# Reshaping a minibinder against a bacterial DUF5130 protein

The target is a bacterial DUF5130 domain-containing protein, and the sequence here may cover just one domain. Its binding site centres on an exposed beta strand, flanked by loops and helices that offer both hydrophobic patches and charged side chains.

Target sequence: MELVAAGDLSSRERADLDKAIRAAEQSCRFEFSVFIGGAEGDSRVYARRLHASLVAPNRSILVMVDPTARVIEVVTGPEVRRHLTDREVELSVLAIQTDFAANDFVGGLKRGIAMLAEHARPQNTLHVGS

Starting minibinder, 65 residues: MKIKEVFKAEPLDDRRARVQFIDENGNFIIQVFEFELEKGRRIGLYAENGTDEELRKAVLEILNE

All structures and outcomes here are computed predictions, and none has been checked by experiment. Each mutant is built on the current lead, the best design so far, and compared with it. Substitutions always refer to the binder.

## 1. p.Phe7Trp/p.Glu34Asp

Q: Binder Phe7, on strand 1, rests against target Arg14, while binder Glu34, on strand 3, meets target Val55. What do a larger ring and a shorter acid do?

A: The mutant ranks lower and is dropped. Both contacts persist, and binder Gln20 even gains a hydrogen bond to target Asp18, so the contacts do not explain the decline.

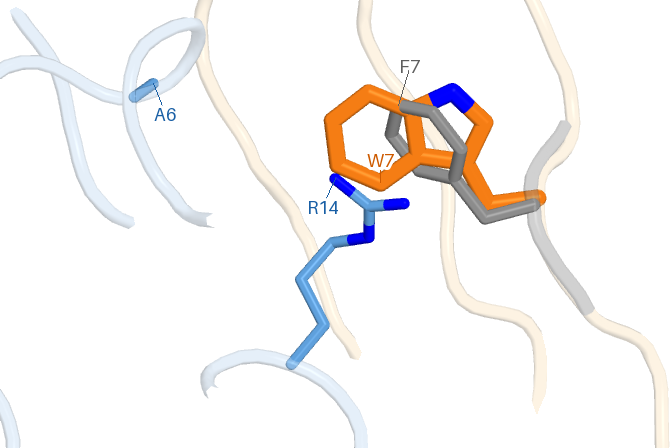
The p.Phe7Trp substitution, with the old side chain in gray, the new one in orange, and target Ala6 and Arg14 in blue. Dashes in these pictures mark polar contacts in a single prediction; the text counts only contacts that most of the models share.

## 2. p.Gln31Arg/p.Val32Pro

Q: On strand 3, binder Gln31 lies against target Leu54, and binder Val32 against target Glu31. How do arginine and proline fare here?

A: They are predicted to stabilize the complex, and this becomes the current lead. Arg31 keeps the Leu54 contact and hydrogen-bonds to the backbone and side chain of target Ser53, while Pro32 meets target Val55. Arginine's reach or proline's rigidity could be responsible.

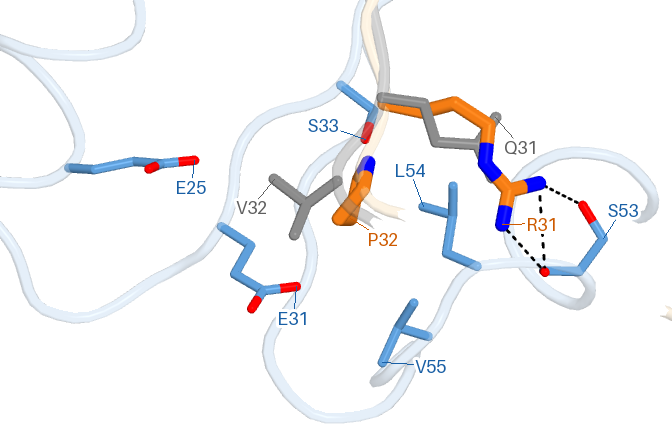
The p.Gln31Arg/p.Val32Pro pair near target Glu31, Ser53, Leu54 and Val55.

## 3. p.Ile22Val/p.Arg31Trp

Q: Binder Ile22, on strand 2, only grazes target Ala6, whereas binder Arg31 engages target Ser53 and Leu54. What if the first shrinks and the second turns aromatic?

A: This ranks lower, so the lead stands. Val22 brushes target Gly7. Trp31 spreads across target Ser33, Leu50, Leu54 and Leu62 but gives up the Ser53 hydrogen bonds, and its bulk may fit this partly polar patch poorly.

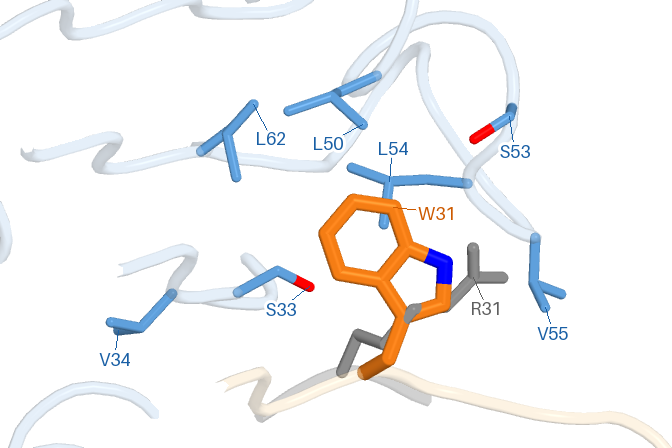
The p.Arg31Trp substitution among target Ser33, Leu50, Ser53, Leu54 and Leu62.

## 4. p.Asn27Tyr/p.Pro32Ile

Q: Binder Asn27, on strand 3, touches target Phe35 and Gly37 and hydrogen-bonds to the Gly38 backbone. Binder Pro32 sits on target Val55. What happens when both grow?

A: The pair is predicted to destabilize the complex and is discarded. Tyr27 keeps a bond to Gly38 and reaches target Ile36 and Tyr46, but leaves Phe35. Ile32 trades Val55 for target Glu31. Either shift in packing might carry the cost.

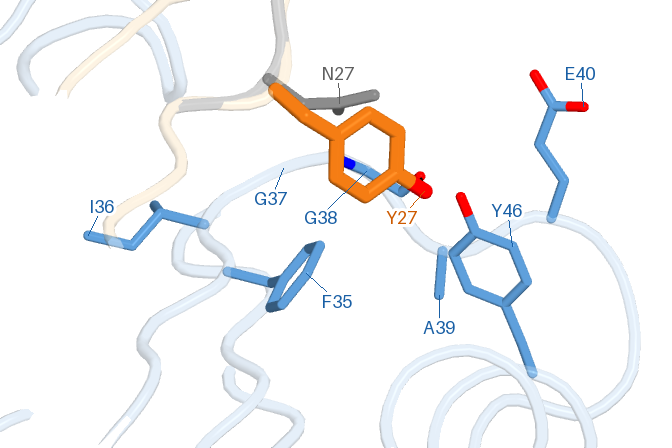
The p.Asn27Tyr substitution beside target Phe35, Gly37, Gly38 and Tyr46.

## 5. p.Asn27Gln/p.Arg31Phe

Q: Binder Asn27 and Arg31 hydrogen-bond to target Gly38 and Ser53, respectively. How do a longer amide and a phenyl ring compare?

A: They rank below the current lead. Gln27 still touches target Phe35 and Gly37, and Phe31 contacts a patch including target Phe35, Leu50 and Leu62. Both positions lose their hydrogen bonds, however, and the added aromatic packing apparently does not compensate.

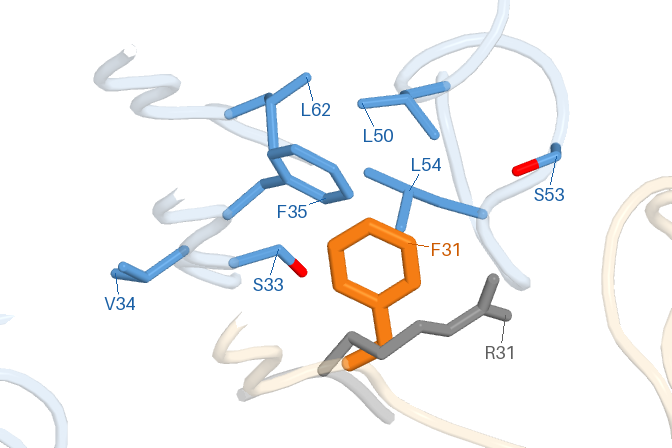
The p.Arg31Phe substitution near target Phe35, Leu50, Leu54 and Leu62.

## 6. p.Phe7Trp/p.Ile29Val/p.Glu34Phe

Q: Binder Ile29, on strand 3, leans on target Phe35, while binder Phe7 and Glu34 meet target Arg14 and Val55. What comes of trimming the first and enlarging the other two?

A: The mutant ranks far lower and is set aside. Every position keeps its partner, leaving the fall unexplained, though it shares changes at positions 7 and 34 with mutant 1.

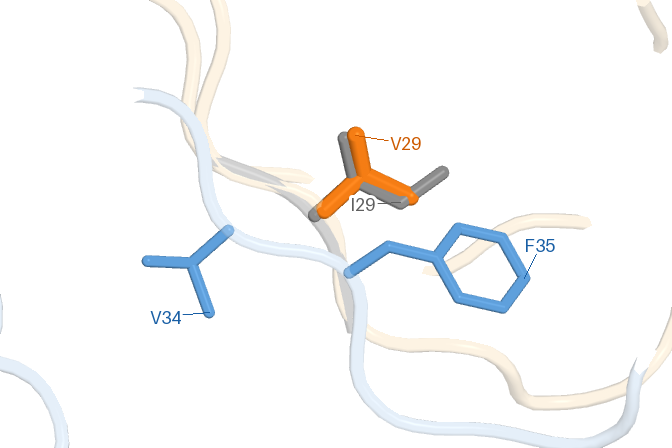
The p.Ile29Val substitution next to target Val34 and Phe35.

## 7. p.Ile22Val/p.Gly26Ala

Q: Binder Ile22 skims target Ala6, and binder Gly26, on strand 3, lightly touches target Ala6 and Gly7. Does removing a methyl group from one and adding one to the other matter?

A: The ranking hardly moves, and the lead stays. Val22 remains peripheral, while Ala26 forms a backbone hydrogen bond with target Gly7. A bond at the rim, where water competes, may be worth little.

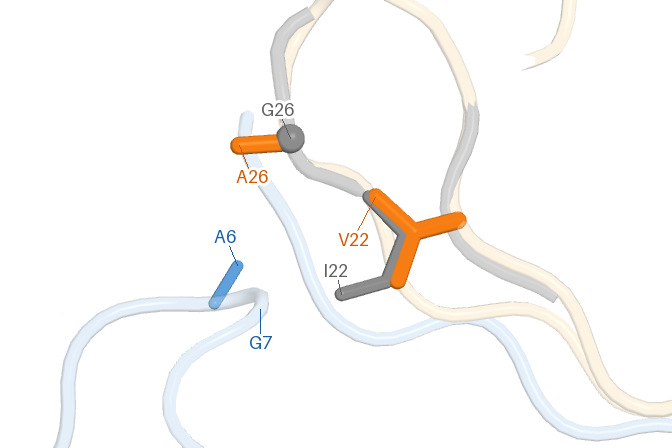
The p.Ile22Val/p.Gly26Ala pair by target Ala6 and Gly7.

## 8. p.Ile22Met/p.Phe33Tyr

Q: Binder Ile22 and strand 3's Phe33 make only glancing contact with target Ala6 and Val55. What do a flexible methionine and an added hydroxyl bring?

A: Predicted stability is about the same, so neither is adopted. Met22 finds no lasting partner and Tyr33 still just brushes Val55, suggesting that these positions contribute little.

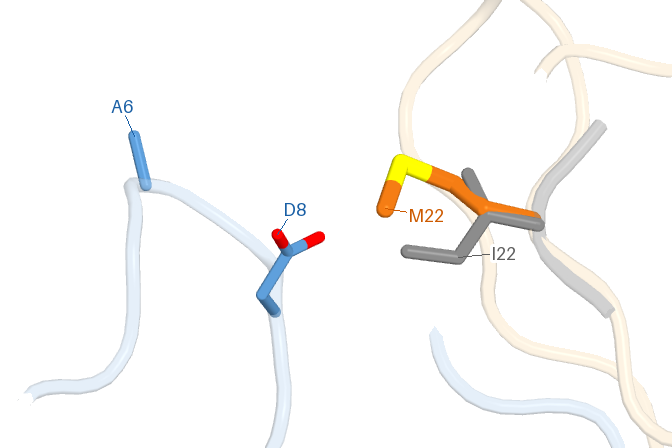
The p.Ile22Met substitution near target Ala6 and Asp8.

## 9. p.Phe7Glu/p.Arg31Trp/p.Glu34Trp

Q: Binder Phe7 meets target Arg14, binder Arg31 bonds to target Ser53, and binder Glu34 touches target Val55. What about an acid and two tryptophans?

A: The combination is predicted to destabilize the complex greatly, and the lead is retained. Glu7 forms a salt bridge with Arg14, Trp31 again swaps hydrogen bonds for leucine contacts, and Trp34 sits on Val55 while binder Pro32 loses it. Two bulky rings may crowd this region.

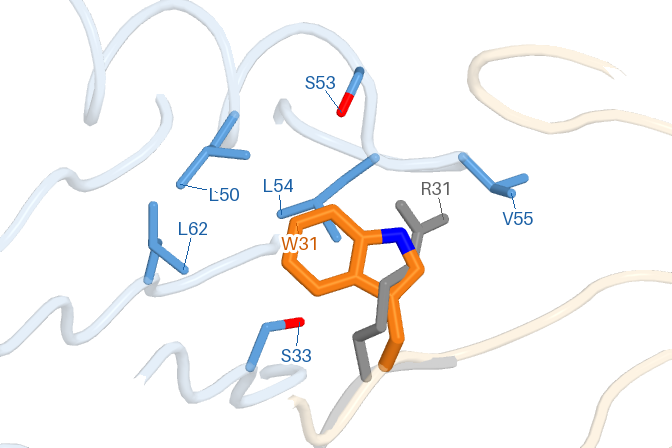
The p.Arg31Trp substitution with target Leu50, Ser53, Leu54, Val55 and Leu62.

## 10. p.Lys8Ala/p.Ile29Phe/p.Glu48Arg

Q: Binder Lys8, on strand 1, forms a salt bridge with target Asp18 but lies near the like-charged Arg22. Binder Ile29 and the helix residue Glu48 touch target Phe35 and Ser53. What follows from changing all three?

A: The result is roughly level with the current lead, which stays. Ala8 loses contact, Phe29 keeps Phe35, and Arg48 only skirts the Ser53 region. Removing lysine's attraction and repulsion together may cancel out.

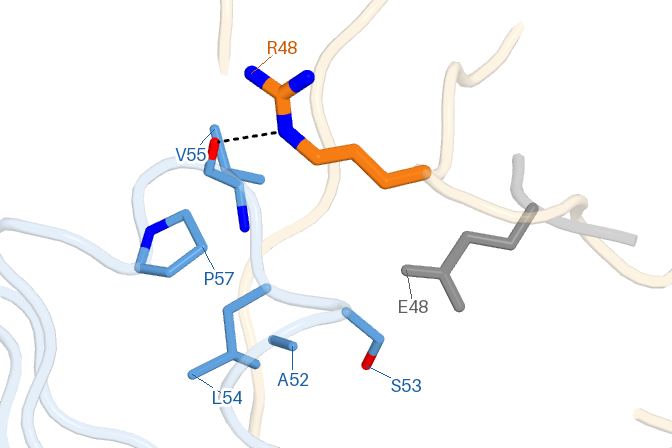
The p.Glu48Arg substitution near target Ala52, Ser53, Leu54, Val55 and Pro57.

## 11. p.Glu10Ile/p.Ile29Val/p.Gly40Met

Q: Binder Glu10, on strand 1, pairs with target Arg22 but sits close to the target's acidic Asp18. Binder Ile29 touches target Phe35, and Gly40, in the binder's helix, has no lasting target contact. How do three hydrophobic replacements fare?

A: This mutant ranks higher and becomes the current lead. Ile10 only grazes Asp18 and Arg22, Val29 keeps Phe35, and Met40 finds no steady partner. Binder Ile30 also gains packing against target Val34. Relief of repulsion between the acids is plausible, but no substitution is tested alone.

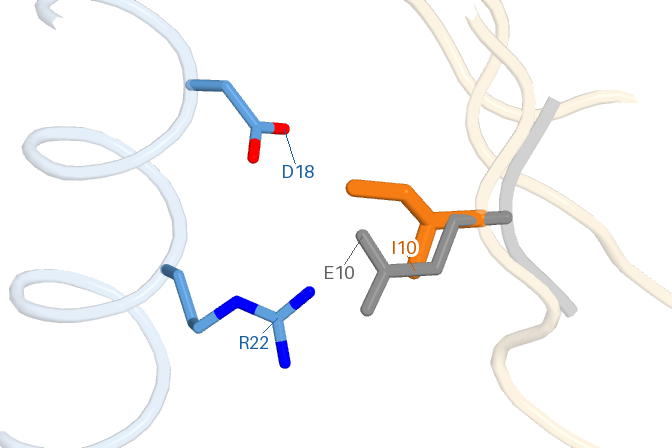
The p.Glu10Ile substitution facing target Asp18 and Arg22.

## 12. p.Phe7Glu/p.Lys8Tyr/p.Ile30Met

Q: Binder Phe7 and Lys8 engage target Arg14 and Asp18. On strand 3, binder Ile30 nestles against target Ile21 and Val34 and pairs with the latter's backbone. What does replacing this trio do?

A: Predicted stability falls, and the lead holds. Glu7 makes a salt bridge with Arg14, but Tyr8 disengages. Met30 keeps the backbone bond and Ile21, while trading Val34 packing for target Leu17 and Asp18. Losing the phenyl ring or the strand-friendly isoleucine may be costly.

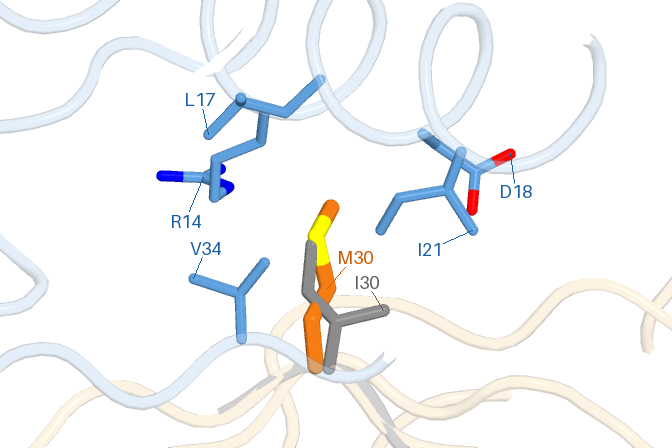
The p.Ile30Met substitution among target Leu17, Asp18, Ile21 and Val34.

## 13. p.Arg16Lys/p.Asn27Leu

Q: Binder Arg16, on strand 2, forms a salt bridge with target Glu31, and binder Asn27 bonds to target Gly38. What if one stays positive and the other turns nonpolar?

A: The two designs rank about equally, so the lead is unchanged. Lys16 preserves the salt bridge. Leu27 loses the hydrogen bond but adds contacts with target Ile36 and Tyr46, possibly an even trade.

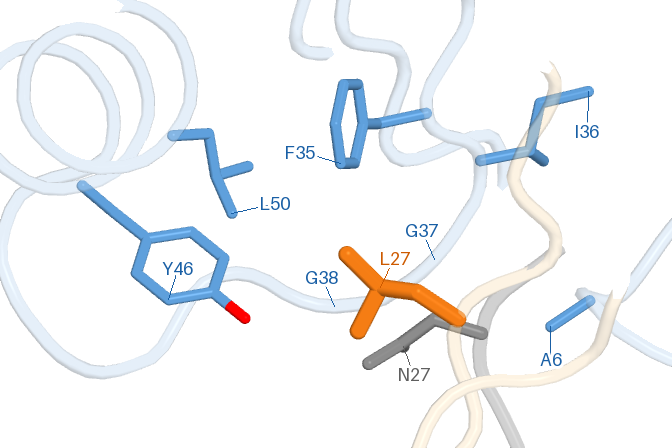
The p.Asn27Leu substitution beside target Phe35, Ile36, Gly37, Gly38 and Tyr46.

## 14. p.Arg16Trp/p.Phe28Leu

Q: Binder Arg16 pairs with target Glu31. Binder Phe28, on strand 3, sits among target Ala6, Leu9, Arg14 and Ile36. What happens when one gains a ring and the other loses it?

A: The mutant ranks lower and is not kept. Trp16 touches target Glu31, Val55 and Ala56 but cannot form the salt bridge. Leu28 retains a backbone bond to Ile36 but no longer reaches Leu9. Either loss could matter.

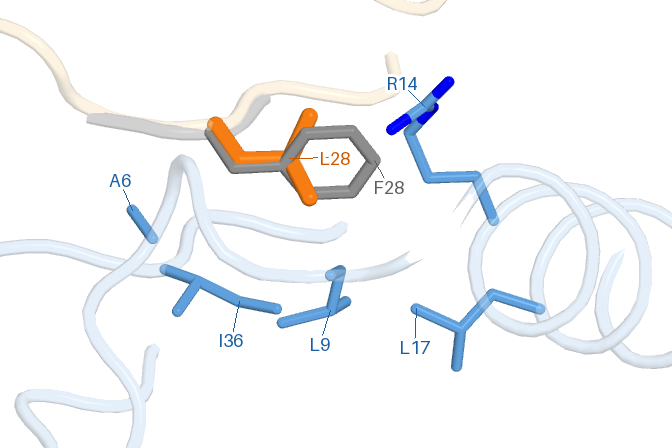
The p.Phe28Leu substitution among target Ala6, Leu9, Arg14 and Ile36.

## 15. p.Asn27Tyr/p.Glu34Met

Q: Binder Asn27 meets target Phe35, Gly37 and Gly38, and binder Glu34 meets target Val55. How does tyrosine perform alongside methionine?

A: Together they are predicted to destabilize the complex, leaving the lead in place. Tyr27 keeps those partners and adds target Ile36 and Tyr46, while Met34 stays on Val55. The contacts offer no clear cause.

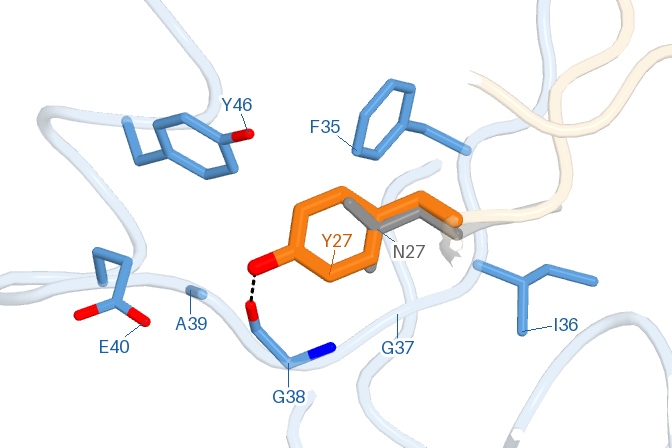
The p.Asn27Tyr substitution near target Phe35, Ile36, Gly38 and Tyr46.

## 16. p.Lys8Ser/p.Phe28Leu/p.Arg31Gly

Q: Binder Lys8 pairs with target Asp18, binder Phe28 fills the patch around target Leu9, and binder Arg31 bonds to target Ser53. What does shrinking all three do?

A: The ranking is essentially unchanged, and the lead remains. Ser8 hydrogen-bonds to Asp18, Leu28 holds only target Ile36, and Gly31 loses Ser53. New contacts, such as binder Gln20 with Asp18, may compensate, but none of the three larger side chains appears indispensable.

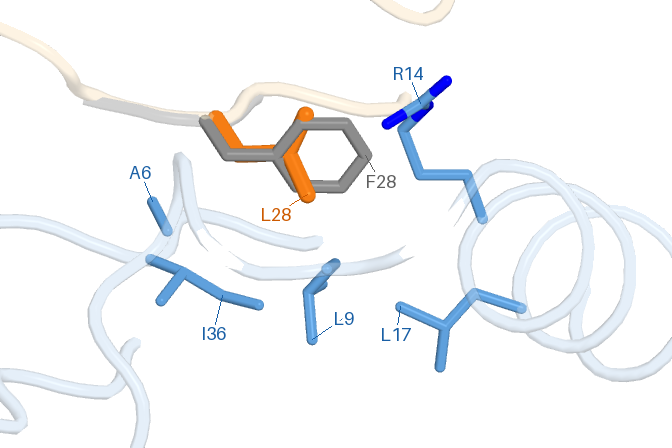
The p.Phe28Leu substitution with target Ala6, Leu9, Arg14, Leu17 and Ile36.

## 17. p.Phe7Glu/p.Asp23Tyr/p.Phe33Tyr

Q: Binder Phe7 rests on target Arg14, while binder Asp23, on strand 2, and Phe33 graze target Phe35 and Val55. What do an acid and two tyrosines change?

A: This ranks lower and is dropped. Both tyrosines stay marginal, and Glu7 forms a salt bridge with Arg14. Since Tyr33 appears harmless in mutant 8, Glu7 is a likely culprit: an exposed ion pair may be worth less than a phenyl ring against arginine.

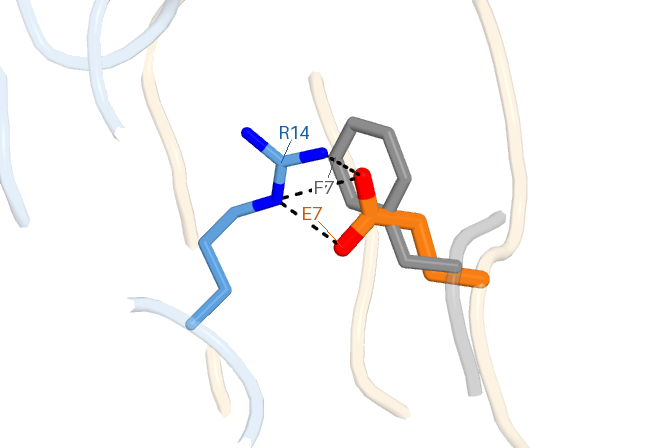
The p.Phe7Glu substitution beside target Arg14.

## The best design

Mutant 11 is the overall best, ranking far higher than the start, with a confidently predicted interface. It carries p.Glu10Ile/p.Ile29Val/p.Gln31Arg/p.Val32Pro/p.Gly40Met.

Final sequence: MKIKEVFKAIPLDDRRARVQFIDENGNFVIRPFEFELEKMRRIGLYAENGTDEELRKAVLEILNE

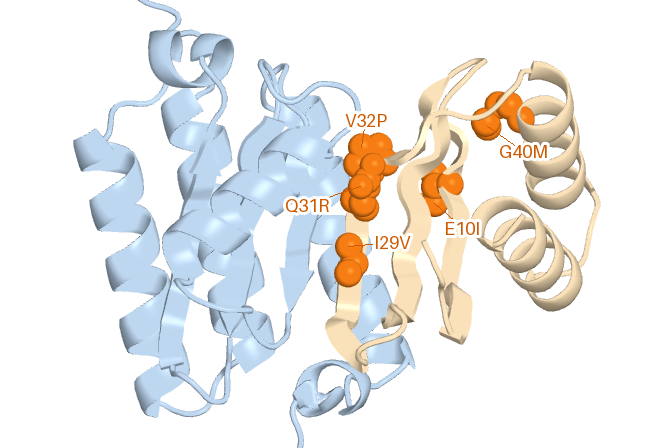
The final complex, with the target in pale blue, the binder in pale orange, and side chains that differ from the start as orange spheres.

## What this target wants

The predictions favor a binder whose strand 3 pairs with the target's exposed strand, through backbone bonds from binder positions 28 and 30 to target Ile36 and Val34. Hydrophobic binder residues Phe28, Val29 and Ile30 pack around this seam, with leucine tolerated at 28 in one combination. Binder Arg31 and Pro32 are favored as a pair beside target Ser53 to Val55, although a mutant with glycine at 31 holds its rank.

Around this core, the models favor phenylalanine at binder position 7 against target Arg14, a positive residue at 16 for target Glu31, asparagine or leucine at 27, and glutamate at 34. Binder Arg18, never varied, forms salt bridges with target Asp18 and Glu25, and an uncharged residue at binder position 10 may help nearby.

The predictions discourage replacing binder Phe7 or Glu34, or putting aromatic rings at 27 or 31. Every such mutant ranks lower, though always with other substitutions present. Several of them add contacts, so touching more of this target does not by itself improve predicted binding.